# Mutating a minibinder against a fibrillin domain protein

The target was a plastid lipid-associated protein/fibrillin conserved domain-containing protein.

Target sequence: MKLLSISCVAVVVLALQGKTPLLTTDAFSFPPVDGLRSRAKTDLIEQVTSGSSNEKILNAVKNVERYSIFTNNGGATLKNPLLPGNWLMVWTTSDSIAGKSRPKLFRTQTPPEQFLDIENGRAVNAENILGVRNSVEAMLTPQTKNQVKVDFVEFAVGPIKYKPEPNTFKGELSVTYLDEEMRISRGDKGNAFILLKESTQRKEANRIWKEWRKSNSW

Starting binder: MSPPLYKSLTDLAEGIIDEHPDDVARLFAGVGLDVNRDEARDLIREVLDSVASSNFDVRPSEDD

In silico complex, binder last:
Amino acid sequence: MKLLSISCVAVVVLALQGKTPLLTTDAFSFPPVDGLRSRAKTDLIEQVTSGSSNEKILNAVKNVERYSIFTNNGGATLKNPLLPGNWLMVWTTSDSIAGKSRPKLFRTQTPPEQFLDIENGRAVNAENILGVRNSVEAMLTPQTKNQVKVDFVEFAVGPIKYKPEPNTFKGELSVTYLDEEMRISRGDKGNAFILLKESTQRKEANRIWKEWRKSNSW
Amino acid sequence: MSPPLYKSLTDLAEGIIDEHPDDVARLFAGVGLDVNRDEARDLIREVLDSVASSNFDVRPSEDD
């Protein structure tokens, strides 16, 4: 039986009864949730760097996401002061980013970036492709405690900037896990994204991205 | 009925080529690629799709 499953069940049962969280019927005290969360995060990164299948990595993602209620702000990630800033992607299911049918010239050597300016409702995605920095600027509109609606307002291909017609490109982004080091996000097409905070995790993000790229022959 | 998402990113790529032909030519020359217009459009579309898909899934704006 997994320690994560026991912790999740005990918390749900006690929340329904209006009591302080406790483990099931045994006389155990509440487990050290930070230790279980750290183990789930370590397992997730090991799956990514060892080249596990997307199915196995997604299962590890879900195990980490179950700890979101025990992090700062209890899953209300859009109000969490850790969210603004620059994030480095270390893994995704998106074929548009990691699809093996892409030309090798498009396989970036550095993590894709996402800058979040939550106060002003803006984000910038950026990647180094074709020898230049490419980006899109988006407006973010909160929809729930952890979800934003996304409206793309300006694309850049190197020095070339181009604004689409308003309301042409839309998306959604859910921040389903957030702590001091790591963010997990989900898109509206079911894609998942693992990101690390650049300000404190740049070296680790570059390592994981490089190892994932190597283990997937891209 | 609204055009599919692929066609919308294709429209952006063609707009970039049409409005910035010298910049597009320099871009591909800078990486040593000799491409025709259709190849340039498809490569630019792939770039646009990649940056739009980083943490965001792109949806057609005209689905009703």

All structures and binding effects described here were computed, and none was measured experimentally.

## Round 1: L12A

L12A shortened a leucine in the binder's first helix that lay against target F155, Y162 and F169. The predicted result was better binding, and this variant became the incumbent. The alanine lost F155 but still reached Y162 and F169. Leucine may have crowded these rings, whereas a methyl group could let the helix settle against them.

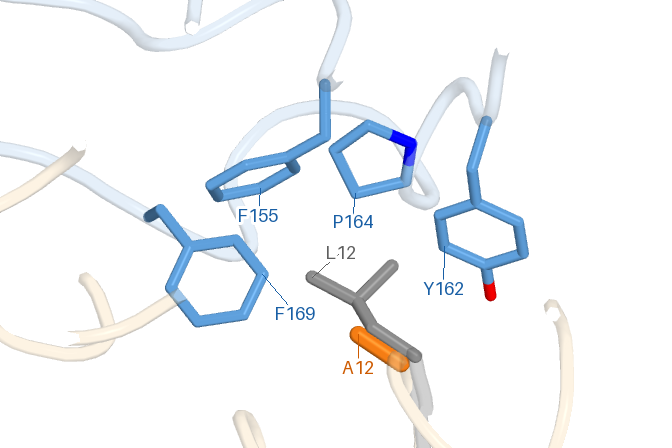
L12A beside target F155, Y162 and F169, with the old side chain gray, the new one orange and target residues blue. The close-ups each come from a single predicted structure, whose polar contacts are dashed; a bond that most other predictions lack is treated as absent in the text.

## Round 2: S54Q and V58W

Both mutations lay in the binder's tail, where S54 met target N125 and V58 touched target F152. Grafting them onto the incumbent loosened its modelled grip, so neither was kept. Q54 added target M89, I97, P112 and a hydrogen bond to E127, while W58 added target F169. The extra bulk may have strained the tail, though neither mutation could be blamed individually.

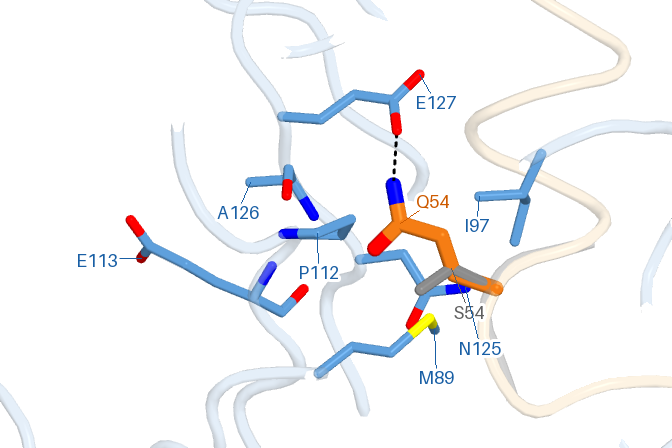
S54Q with target M89, I97, P112, N125 and E127.

## Round 3: S50H

Binder S50, in the third helix, hydrogen-bonded to target E127. Following S50H, predicted binding was about as strong as before, and serine stayed. Histidine kept the bond and leaned on target I97, R102 and I129, but binder N55 lost its hydrogen bond to target R183. Gains and losses perhaps cancelled.

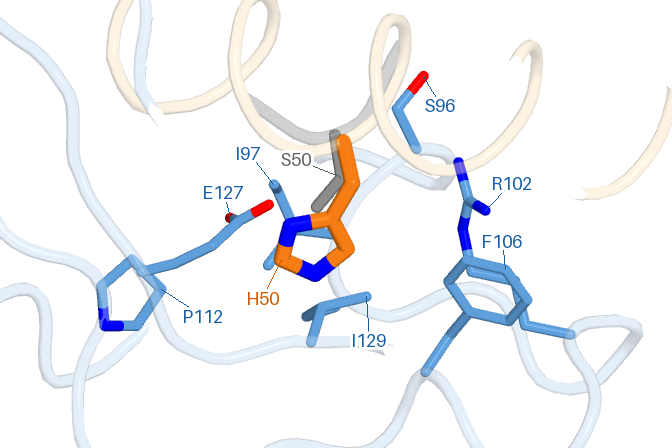
S50H among target I97, R102, E127 and I129.

## Round 4: I16Y

Binder I16, in the first helix, rested on target Y162. Calculations indicated that I16Y strongly disfavored complex formation, and it was dropped. The variant could not be placed reliably on the target, so poor accommodation of the large, rigid ring was only a plausible explanation.

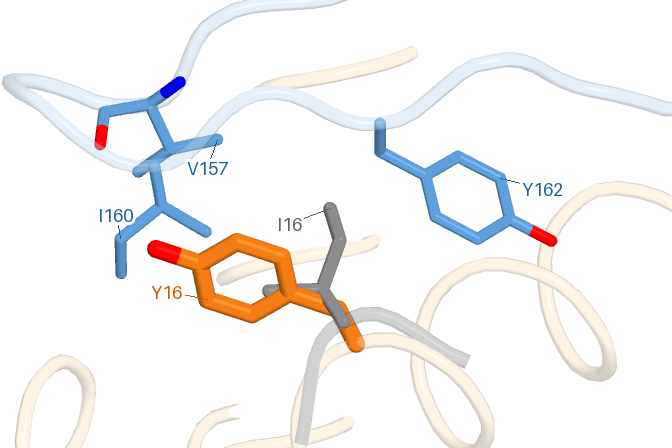
I16Y laid onto the earlier design's pose, near target V157, I160 and Y162.

## Round 5: I16P

I16P replaced the same isoleucine beside target Y162. The binder bearing it was predicted to stick far worse than the incumbent, which remained in place. Proline touched target I160 and Y162, but binder E19 left Y162, and binder H20 lost its hydrogen bond to the target's K161 backbone. Lacking an amide hydrogen, proline probably distorted the helix and displaced the residues after it.

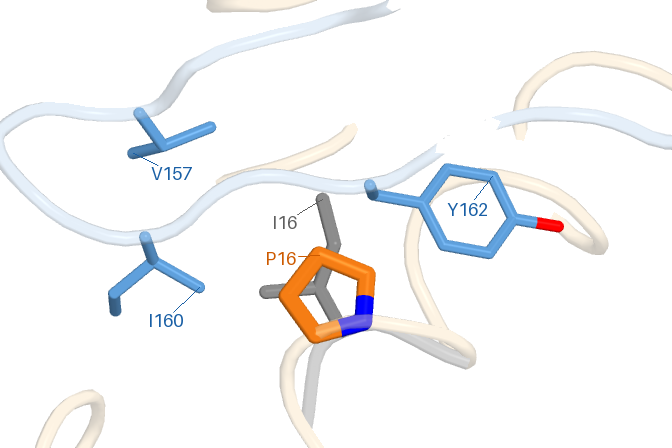
I16P near target V157, I160 and Y162.

## Round 6: V35A

V35A trimmed a binder loop residue that had no lasting contact with the target. The substitution was roughly neutral for predicted affinity and was not retained. Alanine also stayed clear of the target, which likely explained the indifference.

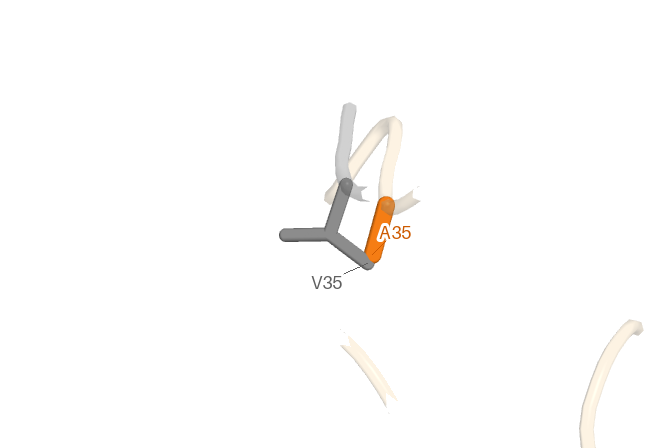
V35A, with no target residue close enough to draw.

## Round 7: L43F and D57N

Binder L43, in the third helix, touched target F106. Binder D57, in the tail, hydrogen-bonded to the target backbone from D188 to N191, despite D188's like charge. With L43F and D57N together, the expected result was little change in binding, and the incumbent stood.

F43 still met F106. N57 gave up that network for a hydrogen bond to target D188 and a backbone pairing with target E172. Relief of repulsion may have offset the lost bonds.

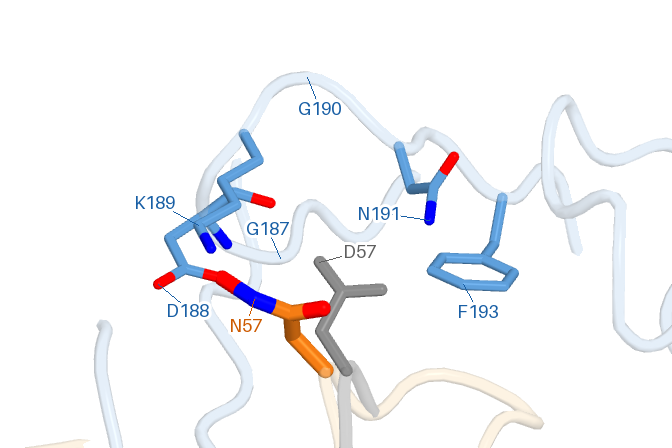
D57N beside the target loop from G187 to N191.

## Round 8: D23E and R59Y

Binder D23, in the second helix, touched target I160, while R59 in the tail formed a salt bridge with target D188. Adding D23E and R59Y left the computed grip essentially unchanged, and neither was adopted. E23 still met I160. Y59 preserved the backbone pairing with target K170 and lay against K170, G171 and D188, possibly making up for the salt bridge.

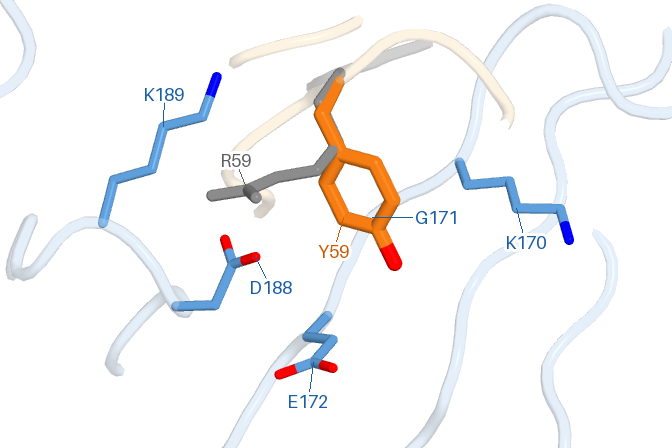
R59Y with target K170, G171 and D188.

## Round 9: S8A

Binder S8, in the first helix, sat against target F169. Following S8A, the binder was predicted to bind more strongly, and the mutation joined L12A in the incumbent. Alanine kept the F169 contact, while binder L27 shifted from target V132 to V157. Removing a hydroxyl probably suited the nonpolar ring, and alanine's preference for helices may also have helped.

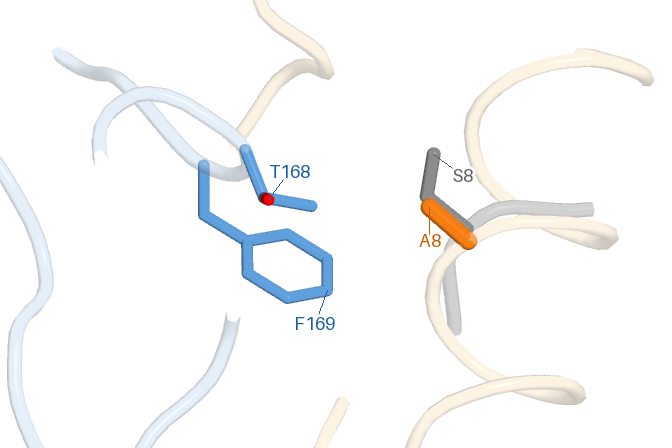
S8A beside target T168 and F169.

## Round 10: A29D

A29D put a charge on the binder's second helix, at a position without a persistent target partner. Calculations indicated that it was about neutral toward complex formation, so alanine stayed. The aspartate found no partner either and presumably faced solvent.

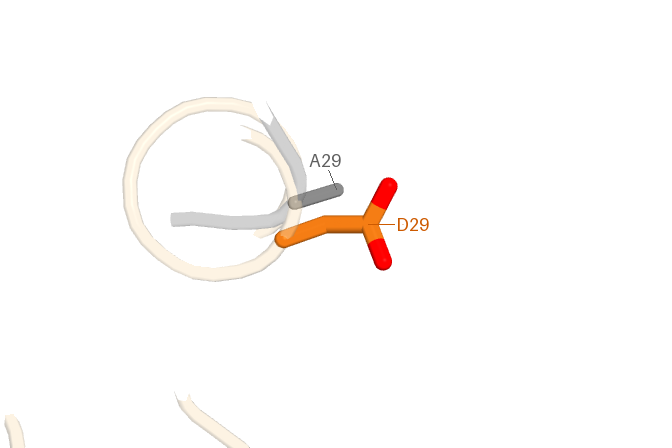
A29D, with no target residue near enough to show.

## Round 11: I16M

I16M again changed the binder isoleucine next to target Y162. The variant was expected to stick about as well as the incumbent and was set aside. Methionine reached target V157, I160 and Y162, and binder V24 also met I160. A flexible, helix-compatible chain apparently fitted where tyrosine and proline had not, though its reach brought no clear benefit.

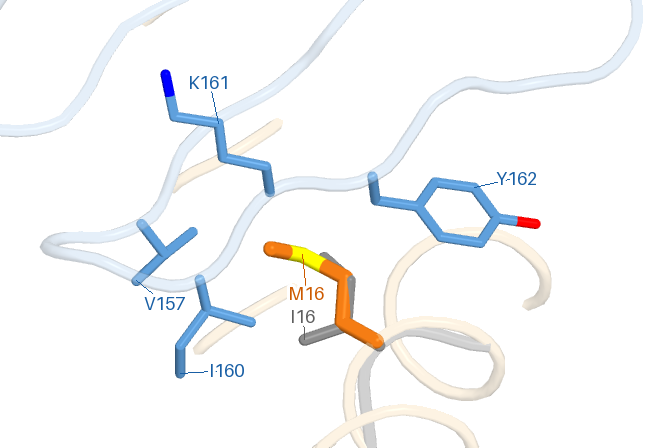
I16M with target V157, I160 and Y162.

## Round 12: L43A

L43A cut back the binder leucine lying on target F106. The substitution had little effect on modelled affinity and was not carried forward. Alanine still touched F106, and binder L27 moved from target V157 back to V132. Together with round 7, this suggested that size mattered little at position 43.

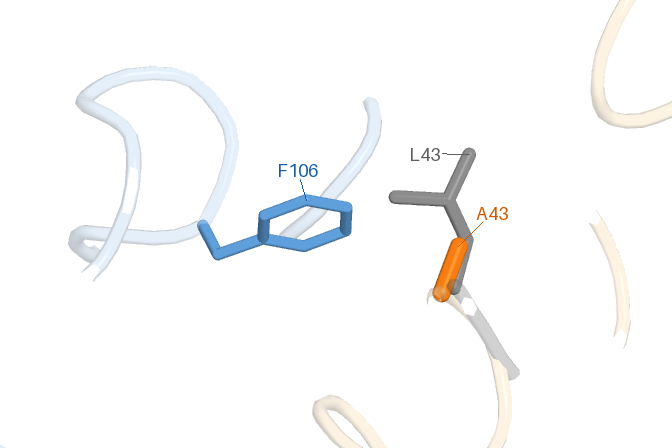
L43A beside target F106.

## Round 13: I16Y and R59K

These mutations altered binder I16, against target Y162, and binder R59, salt-bridged to target D188. The predicted result of taking on both was a large loss of binding, and the pair was discarded. No trustworthy bound arrangement emerged. Tyrosine was the likely cause, having done the same alone, and the lysine's effect remained unknown.

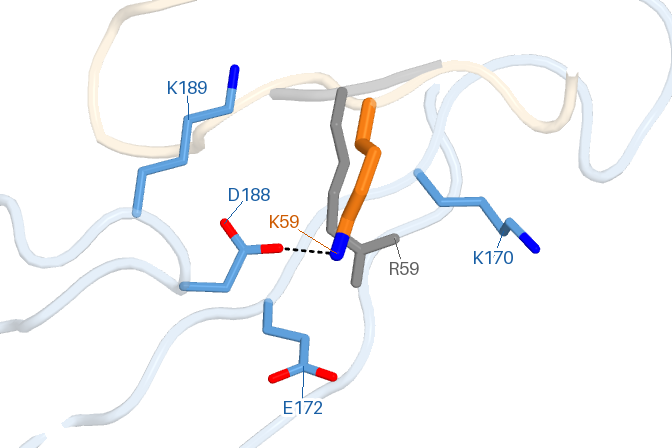
R59K near target K170, E172, D188 and K189.

## Round 14: F56M

Binder F56, in the tail, nestled among target strand residues N125, L140, V150, F152 and L173. Grafting F56M onto the incumbent left its predicted grip much the same, and phenylalanine stayed. Methionine lost N125 and L140 but held the others, apparently covering enough of this hydrophobic patch.

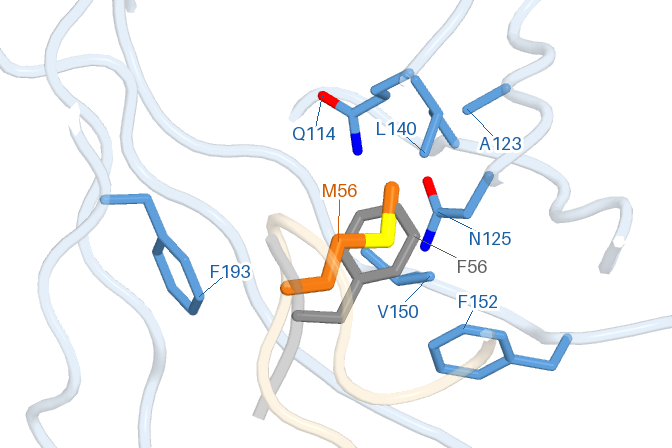
F56M among target N125, L140, V150 and F152.

## Round 15: G15V

Binder G15, in the first helix, only grazed target Y162. Following G15V, computed binding was about as strong as before, so the incumbent held. Valine settled on Y162, but binder E19 lost that ring and binder H20 lost its bond to target K161, suggesting an even trade.

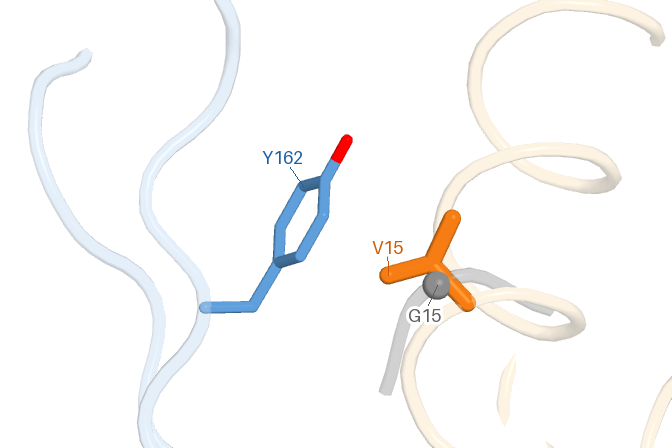
G15V beside target Y162.

## Round 16: D49N

Binder D49, in the third helix, hydrogen-bonded to target S96. Calculations indicated that D49N scarcely affected complex formation, and it was not kept. Asparagine also bonded to S96, so the charge seemed dispensable.

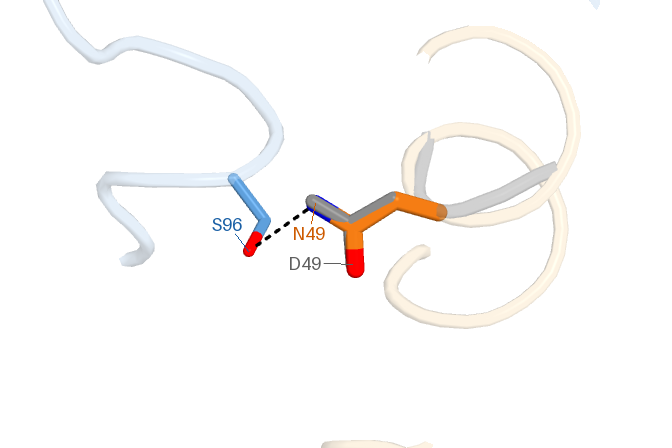
D49N beside target S96.

## Round 17: E46I and P60S

Binder E46, in the third helix, lay against target F106, while P60 in the tail just brushed target T168. The binder bearing E46I and P60S was predicted to stick better than the incumbent and replaced it.

I46 contacted target R102, P103 and F106, whereas S60 remained marginal at T168. Binder L27 and V31 picked up target L130, and binder D57's charge no longer sat close to that of target D188. A nonpolar side chain plausibly suited P103 and F106, but removing proline could have relaxed the tail, and neither mutation was tested alone.

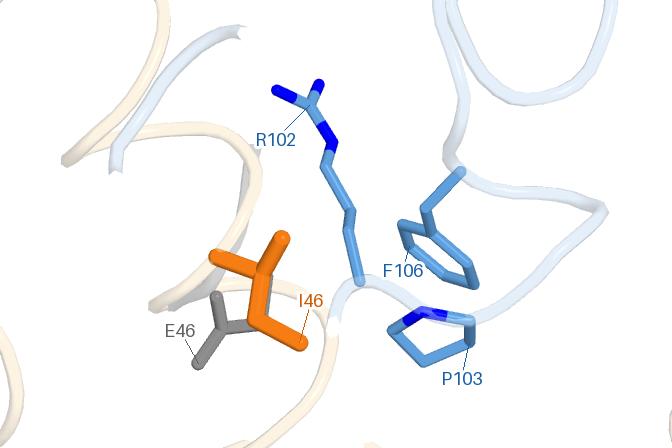
E46I with target R102, P103 and F106.

## The final design

The best design carried S8A, L12A, E46I and P60S. Its predicted binding was far better than the starting binder's, with a confidently modelled interface.

Final sequence: MSPPLYKALTDAAEGIIDEHPDDVARLFAGVGLDVNRDEARDLIRIVLDSVASSNFDVRSSEDD

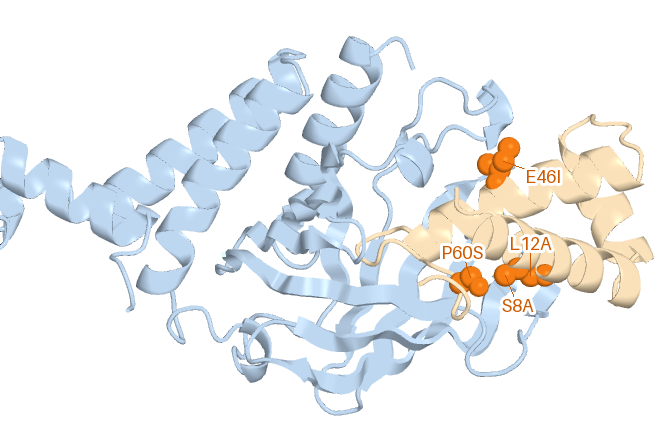
The final complex, with the target pale blue, the binder pale orange and side chains that differ from the start as orange spheres.

## What this target wants from a binder

The predictions favored alanine at binder positions 8 and 12, against the target's aromatic F169 and Y162. Position 16 accepted isoleucine or methionine, while tyrosine and proline were the clearest things to avoid. Isoleucine at 46, facing target P103 and F106, was favored in company with serine at 60.

In the third helix, binder V47, L48, V51 and A52 supplied nonpolar contacts to the target's strands, though they were never varied. Positions 49 and 50 offered hydrogen bonds to target S96 and E127. The tail placed a hydrophobic residue at 56 against target V150, F152 and L173, and a polar one at 57 beside the target's D188 loop.

Binder positions 29, 35 and 43 tolerated the mutations tried. Added contact alone did not reliably improve predicted binding, and enlarging positions 54 and 58 together was disfavored.